# Substitutions in a minibinder designed against a DUF3768 domain-containing protein

Target, a DUF3768 domain-containing protein from Pseudomonadota: MTAARIAELNDAARTSFIGCRVVITKGIAAMDDLDGLYAKVRAFNDFTDRNDPYGEHDLGSVEHEGQTVFWKFDYYDADLLMHSPDASDLAVTCRVLTIMLAEEY

Starting minibinder: MKLTEKEVLELIEENKEEIEKNPDYKKLLKALEAYKKGKIKFFIFIFISKEGKKFALIFFDGKFFLAEL

Modelled complex:
Amino acid sequence: MTAARIAELNDAARTSFIGCRVVITKGIAAMDDLDGLYAKVRAFNDFTDRNDPYGEHDLGSVEHEGQTVFWKFDYYDADLLMHSPDASDLAVTCRVLTIMLAEEY
Amino acid sequence: MKLTEKEVLELIEENKEEIEKNPDYKKLLKALEAYKKGKIKFFIFIFISKEGKKFALIFFDGKFFLAEL
Repeated sequence: MTAARIAELNDAARTSFIGCRVVITKGIAAMDDLDGLYAKVRAFNDFTDRNDPYGEHDLGSVEHEGQTVFWKFDYYDADLLMHSPDASDLAVTCRVLTIMLAEEY
Repeated sequence: MKLTEKEVLELIEENKEEIEKNPDYKKLLKALEAYKKGKIKFFIFIFISKEGKKFALIFFDGKFFLAEL
């Protein structure tokens, strides 16, 4: 199914940071141990019906340095001008993985 | 920043044209419906505001947050 294909592509990009643009916010950039944070995001596997109801594996959270850190994919066309026409098709999609805090300082 | 439910609804209305065009708009509506029923613990909706700024609307731990990206 399309959701399973999207999950497969998201898992591959998240675990490797290859095939996506990784963007971090100011609050994330200020953390002491970014490599440790990246390892936790790459290792994330706690997808449940409650936190991942569509089965796309496109968002999650990890605990790091006493804070909850969120990550989420969104999908753009190749020029980063519009939303992707088909997130399951790598040829037409630029995947962006954003890592962020709920409150940015 | 932390938002009340009323502030979330106002935010959505202020940015209605941009948010309605978002591919995840139906997921946002379903998440808000589930929230009212106490059935959702967590979601994130990334959107571009009418002013062209990128935000994440986050529901986590019973609270709404807005983060500028």

All structures and binding effects described here were predicted, and none was measured.

Variant 1. I44T altered the binder's first strand, where I44 lay against L59, F70, K72 and M100 of the target. By the model, this variant was much less likely to bind than the starting sequence, which remained the working design. No reliable complex was predicted. Threonine keeps the branched shape of isoleucine but is smaller and carries a hydroxyl, so it probably covered this largely nonpolar patch poorly.

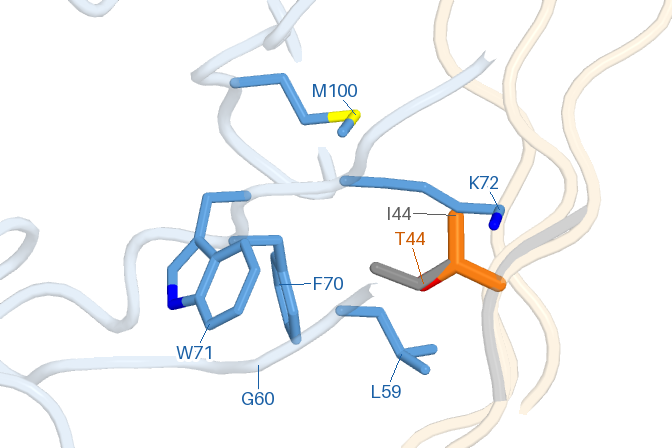
I44T superposed on the earlier pose near target L59, F70, K72 and M100, with the old side chain in gray, the new one in orange and target residues in blue. Each close-up shows one of several predicted models, with close polar atoms joined by dashes; only those that persist from model to model count as bonds in the text.

Variant 2. K39N, L66V and L69V were made together. The binder's terminal L69 rested on target T98 and M100, whereas K39 and L66 only grazed R50 and A102, respectively. The model judged binding far less likely and could not place the variant with confidence. Valine may have been too short to reach T98 and M100, although the other substitutions could also have contributed.

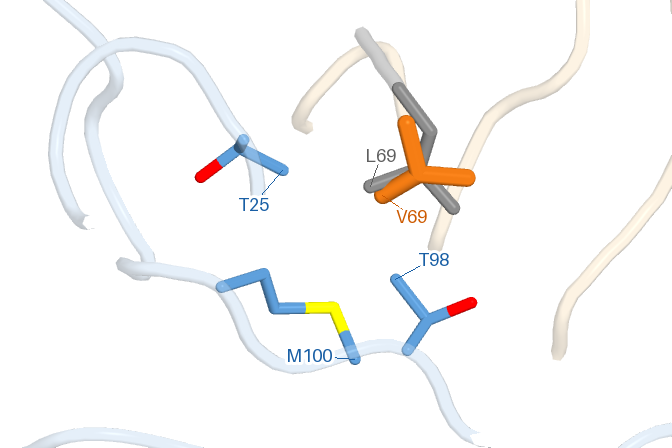
L69V overlaid on the earlier pose, with target T25, T98 and M100.

Variant 3. F42H replaced a binder loop residue that contacted target N51, L59, G60 and F70. The variant was much less likely to bind, by the model, and its position on the target was uncertain. Histidine retains a flat ring, but a smaller and more polar one, which presumably suited L59 and F70 less well. Glycine has no side chain, so G60 may also leave a flat surface that a broad nonpolar ring covers best.

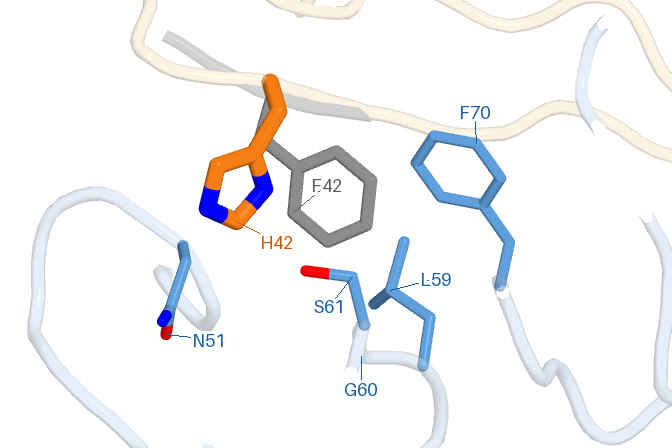
F42H superposed on the earlier pose beside target N51, L59, G60 and F70.

Variant 4. F65W, L66I and E68R all fell in the binder's third strand. F65 sat against target A102 and E103, while L66 and E68 had marginal contact with A102 and E104, respectively. Predicted binding became far less likely, with no dependable pose. The larger tryptophan may have fitted poorly against this target loop, but the simultaneous changes in branching and charge left the cause unresolved.

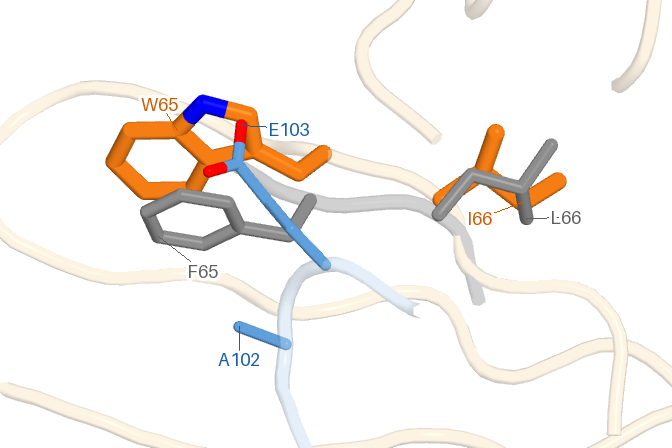
F65W and L66I overlaid on the earlier pose near target A102 and E103.

Variant 5. L69F, made alone, enlarged the binder residue lying on target T98 and M100. The model rated this variant much less likely to bind and found no convincing arrangement of the two chains. Because phenylalanine is also hydrophobic, shape was the probable difficulty. Together with variant 2, this suggested a site that fits leucine better than a rigid ring or, less certainly, a shorter side chain.

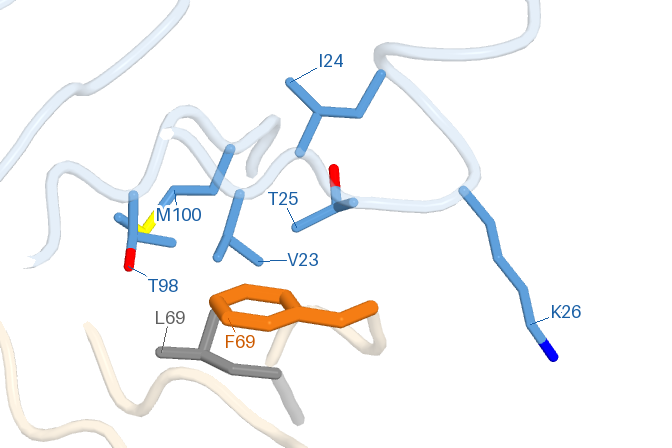
L69F shown with target V23, T25, T98 and M100.

Variant 6. K39M, F60W and E68G were combined. F60, in the binder's second strand, contacted target T68 and F70, while K39 and E68 merely brushed R50 and E104, respectively. Binding was far less likely in the model, which gave no trustworthy complex. Tryptophan may have crowded T68 and F70, or the flexible glycine may have loosened the binder's third strand. These effects could not be separated.

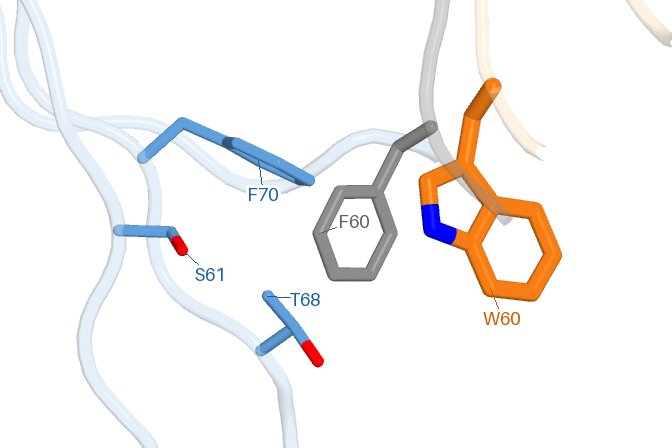
F60W superposed on the earlier pose, with target S61, T68 and F70.

Variant 7. K54R, F60Y and A67V changed the binder's second and third strands. K54 formed a salt bridge with target D74 and a hydrogen bond to Y76, F60 lay on T68 and F70, and A67 was in only light contact with L101, A102 and E104. By the model, the variant was more likely to bind, and it became the working design. R54 kept the lysine's interactions and added a hydrogen bond to target T98, Y60 retained the same partners, and V67 settled against A102. Elsewhere, binder K27 gained a salt bridge with target D58, and binder I58 lost contact with A102. Arginine's additional hydrogen-bond donors and valine's greater nonpolar surface were both plausible contributors, but no substitution was isolated.

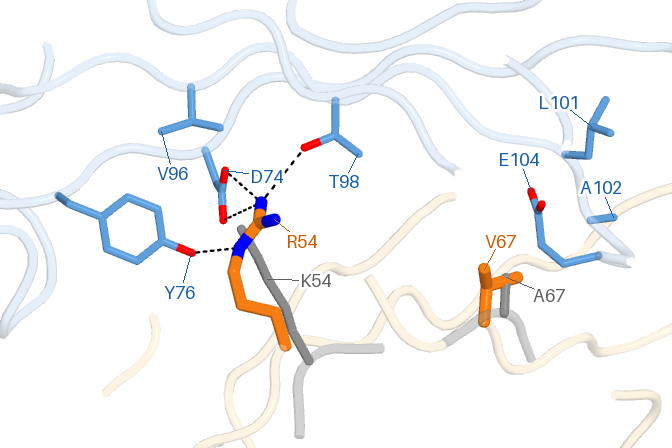
K54R and A67V among target D74, Y76, T98 and A102.

Variant 8. K41P and F43G were accompanied by the reversion Y60F. In the binder, K41 lay near the similarly charged target R50, F43 grazed L59, and Y60 covered T68 and F70. This combination was much less likely to bind than the working design, according to the model, and could not be positioned reliably. The starting design had docked with F60, so the reversion seemed an insufficient explanation. Proline restricts the backbone and glycine loosens it, and they may have displaced the neighboring binder residues F42 and I44, outweighing any relief of charge repulsion.

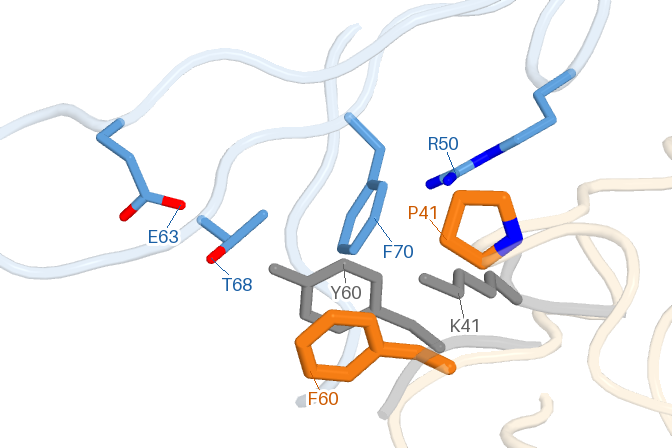
Y60F and K41P overlaid on the earlier pose near target R50, T68 and F70.

Variant 9. A56I enlarged a residue in the binder's second strand that touched target M100. The model made binding far less likely and left the pose undetermined. Alanine was probably already filling the available room, so that the branched isoleucine would keep the binder's sheet from lying close to the target.

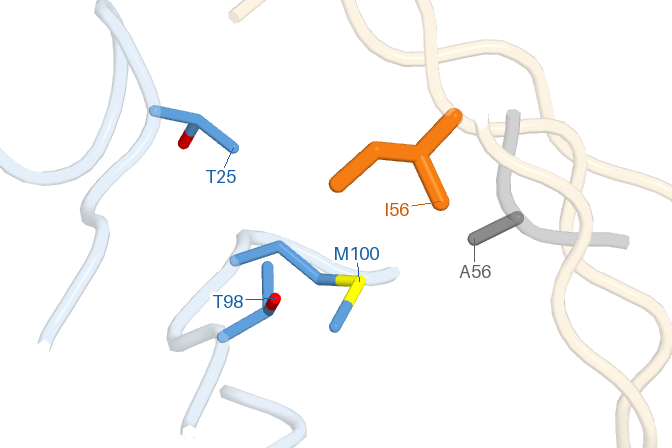
A56I beside target T25, T98 and M100.

Variant 10. N22E, I48L and V67F were introduced together. Binder N22 contacted target H83, I48 just reached Y76, and V67 rested on A102. The variant proved much less likely to bind, by the model, although a complex was still predicted. E22 added a hydrogen bond to target H83, L48 lay against Y76 and H83, and F67 reached M100 and E104. Binder F42 gained contact with target S61, and I58 and Y60 with A102, but I44 and L69 both lost M100. The ring at position 67 may have displaced them from that methionine at a cost the new contacts did not repay, though it was not tested alone.

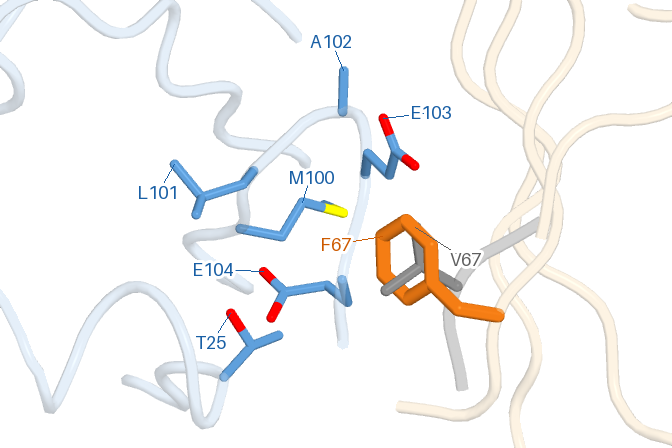
V67F with target M100, A102 and E104.

Variant 11. I40K changed a binder loop residue that had no persistent contact with the target. The model found the variant more likely to bind, and it was carried forward as the working design. K40 also stayed clear of the target, and the salt bridge between binder K27 and target D58 disappeared. The contacts therefore did not explain the gain. Lysine may simply have suited the loop better, if this position faces solvent.

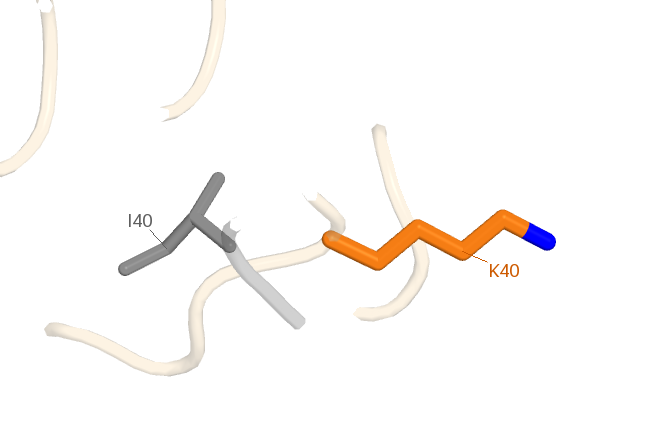
I40K, with no target residue near enough to be drawn.

Variant 12. V8A shortened a residue in the binder's first helix that did not engage the target. Binding became less likely in the model. A8 likewise made no lasting contact, and the only interface change was an added contact between binder N22 and target H83, which did not account for the decline. Poorer packing within the binder was one possible cause.

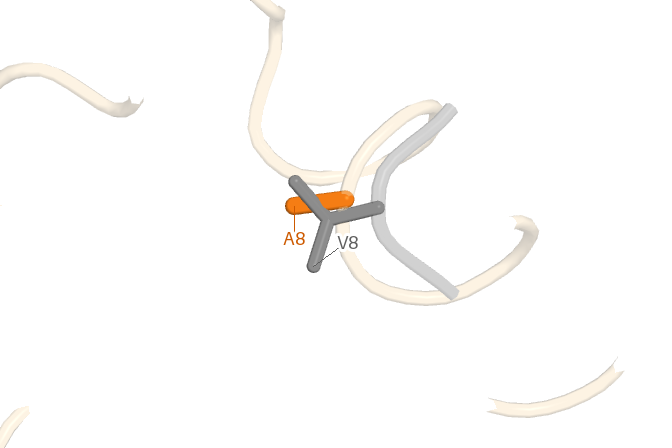
V8A, with no target residue within drawing range.

Variant 13. F43Y, R54W and L69E were combined. Binder F43 lightly touched target L59, R54 paired with D74 and hydrogen-bonded to Y76 and T98, and L69 lay on T98 and M100. By the model, the result was far less likely to bind, and no credible complex emerged. Tryptophan could not supply the salt bridge to D74, and glutamate would put a charge against the nonpolar M100. Either change might have been enough, and a contribution from F43Y was not excluded.

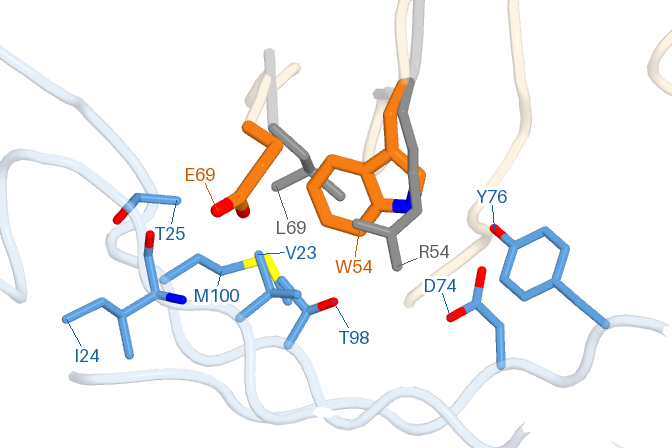
R54W and L69E superposed on the earlier pose near target D74, Y76, T98 and M100.

Variant 14. I19V trimmed a residue in the binder's first helix, away from the interface. The variant was about as likely to bind as the working design, by the model, and was not adopted. V19 made no sustained target contact either. Removing a methylene group at this position apparently mattered little.

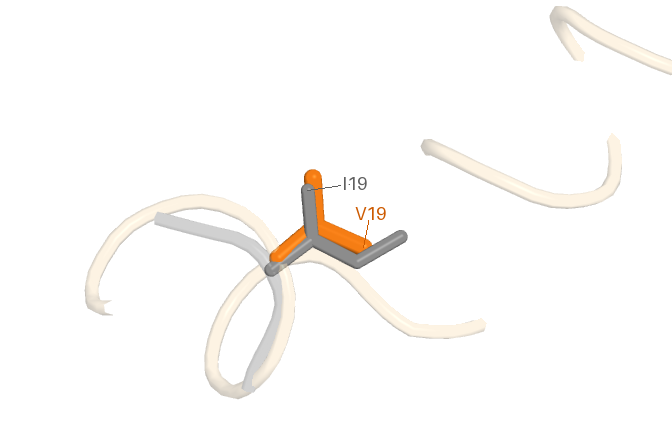
I19V, with no target residue close enough to appear.

Variant 15. Y60V replaced the binder ring that covered target T68 and F70. In the model, this single substitution left the binder much less likely to bind. V60 still touched target F70 but no longer reached T68, and binder V67 lost its contact with A102. Since both phenylalanine and tyrosine had spanned T68 and F70, the position appeared to need the reach of such a ring, beyond hydrophobicity alone.

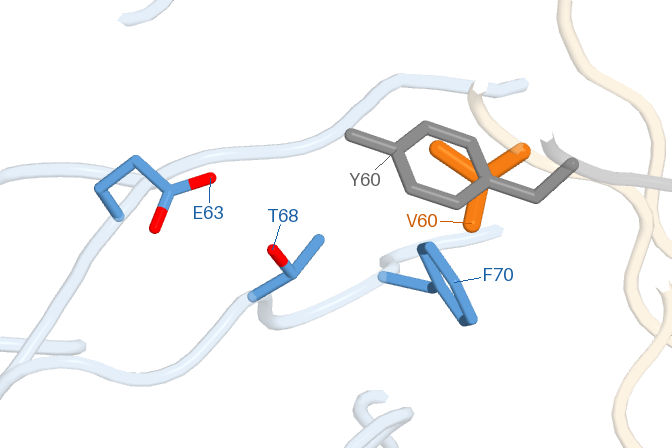
Y60V beside target E63, T68 and F70.

Variant 16. P23K, K27I and I44Q each altered an interface residue of the binder. P23 rested on target H83, K27 lay along Y54 and formed a salt bridge with E56, and I44 contacted L59, F70, K72 and M100. The model considered binding far less likely and did not settle on a pose. As in variant 1, a polar side chain at position 44 probably suited the patch poorly. Loss of the K27 charge and the rigid proline may have added to the effect.

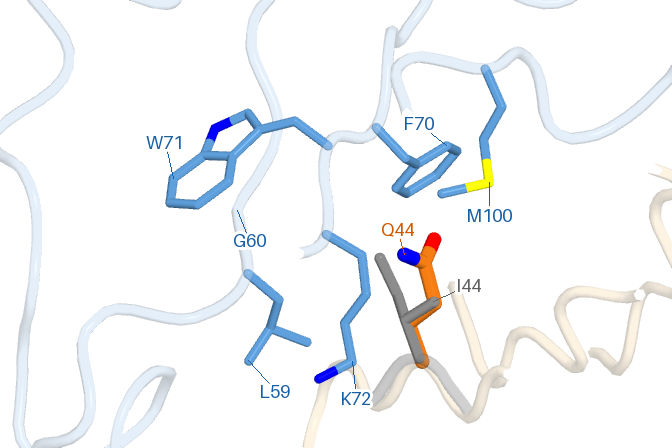
I44Q overlaid on the earlier pose, with target L59, F70, K72 and M100.

Variant 17. M1Y, K27R and R54A were made together. Binder M1 skimmed target A102, K27 engaged Y54 and E56, and R54 interacted with D74, Y76 and T98. Here the binder was much less likely to bind, by the model, and its placement was unreliable. K27R preserved the charge, whereas alanine at position 54 could form neither the salt bridge nor the side-chain hydrogen bonds. R54A was thus the most plausible cause, though not an isolated one.

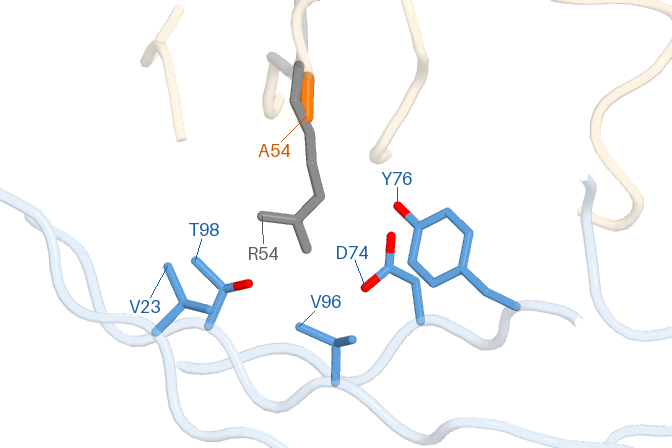
R54A superposed on the earlier pose near target D74, Y76 and T98.

Variant 18. F42I and L66F were combined with the reversion R54K. Binder F42 lay over target L59, G60 and F70, R54 engaged D74, Y76 and T98, and L66 had slight contact with A102. Modelled binding was far less likely, with no well-defined complex. Lysine had paired with D74 in the starting design, so suspicion fell more on the other substitutions. Read alongside variant 3, the result suggested that position 42 needed a side chain that was both flat and nonpolar, although L66F may have contributed.

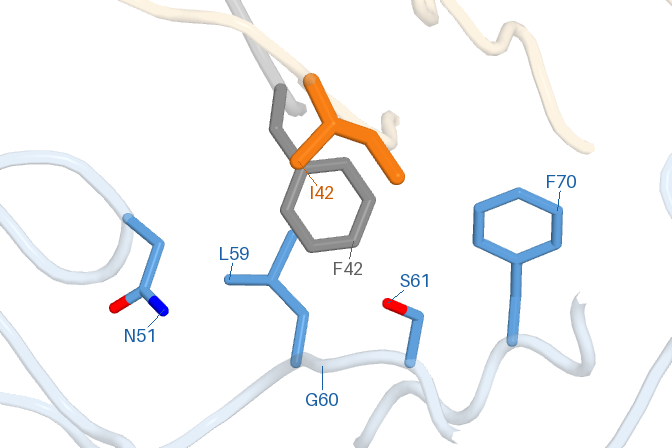
F42I overlaid on the earlier pose beside target L59, G60 and F70.

Variant 19. N22Y, I46L and L66Y were introduced together. I46, in the binder's first strand, lay against target K72 and D74, while N22 and L66 only brushed H83 and A102, respectively. The model scored the variant as much less likely to bind. L46 kept D74 but exchanged K72 for T98 and M100, Y22 grazed Y76, and Y66 stayed off the target. Binder I44 lost target L59, A56 lost M100, and R54 lost its hydrogen bond to Y76. Leucine's different branching may have shifted the binder's sheet, but the tyrosines could not be ruled out.

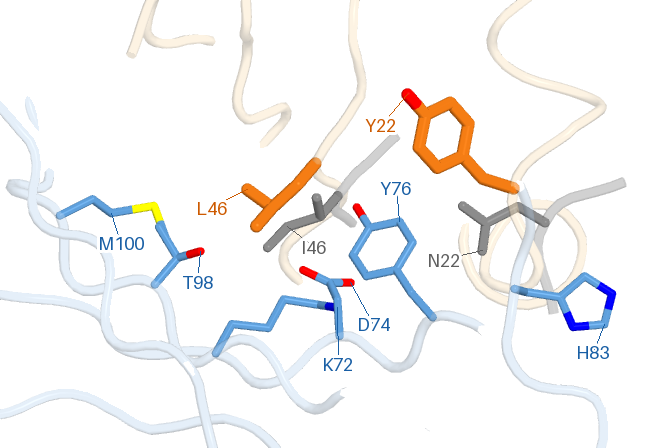
I46L and N22Y with target K72, D74, Y76, H83 and M100.

The best design overall was variant 11, which carried I40K, K54R, F60Y and A67V. By the model, it was far more likely to bind than the starting design, and its interface was predicted with confidence.

Final sequence: MKLTEKEVLELIEENKEEIEKNPDYKKLLKALEAYKKGKKKFFIFIFISKEGKRFALIFYDGKFFLVEL

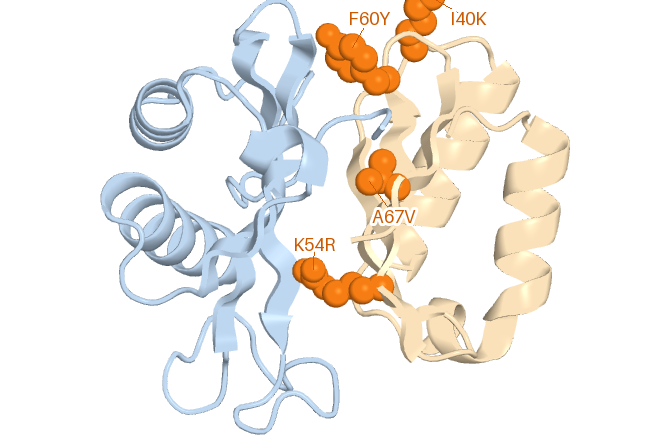
The final complex, with the target in pale blue, the binder in pale orange and the side chains that differ from the start as orange spheres.

The predictions favored a binder sheet fitted closely to the target's nonpolar surface around L59, F70 and M100. Single substitutions gave the clearest evidence, supporting phenylalanine at binder position 42, isoleucine at 44, a small residue at 56, a tyrosine or phenylalanine ring at 60 and leucine at 69. In the final design, binder I46 also lay on target K72 and D74, and I58 on F70, M100 and A102, while F65 and V67 met the A102 loop. These positions were varied only in combination or, for I58, not at all.

Around that surface, the favored design presented positive charges to acidic target residues. Binder R54 paired with D74 and hydrogen-bonded to Y76 and T98, and binder K27 paired with E56. Binder D24 formed a salt bridge with target K72 despite lying near D58, and binder P23 rested on H83. Away from the interface, lysine was preferred to isoleucine at binder position 40, and valine to alanine at 8.

The predictions disfavored polar replacements at binder positions 42 and 44, added bulk at 56 and 69, and shortening at 60. Less directly, they argued against removing the charge at 54, placing a ring at 67, or introducing proline or glycine beside F42. Matching the size and shape of each site appeared to matter more than adding hydrophobic bulk or extra contacts.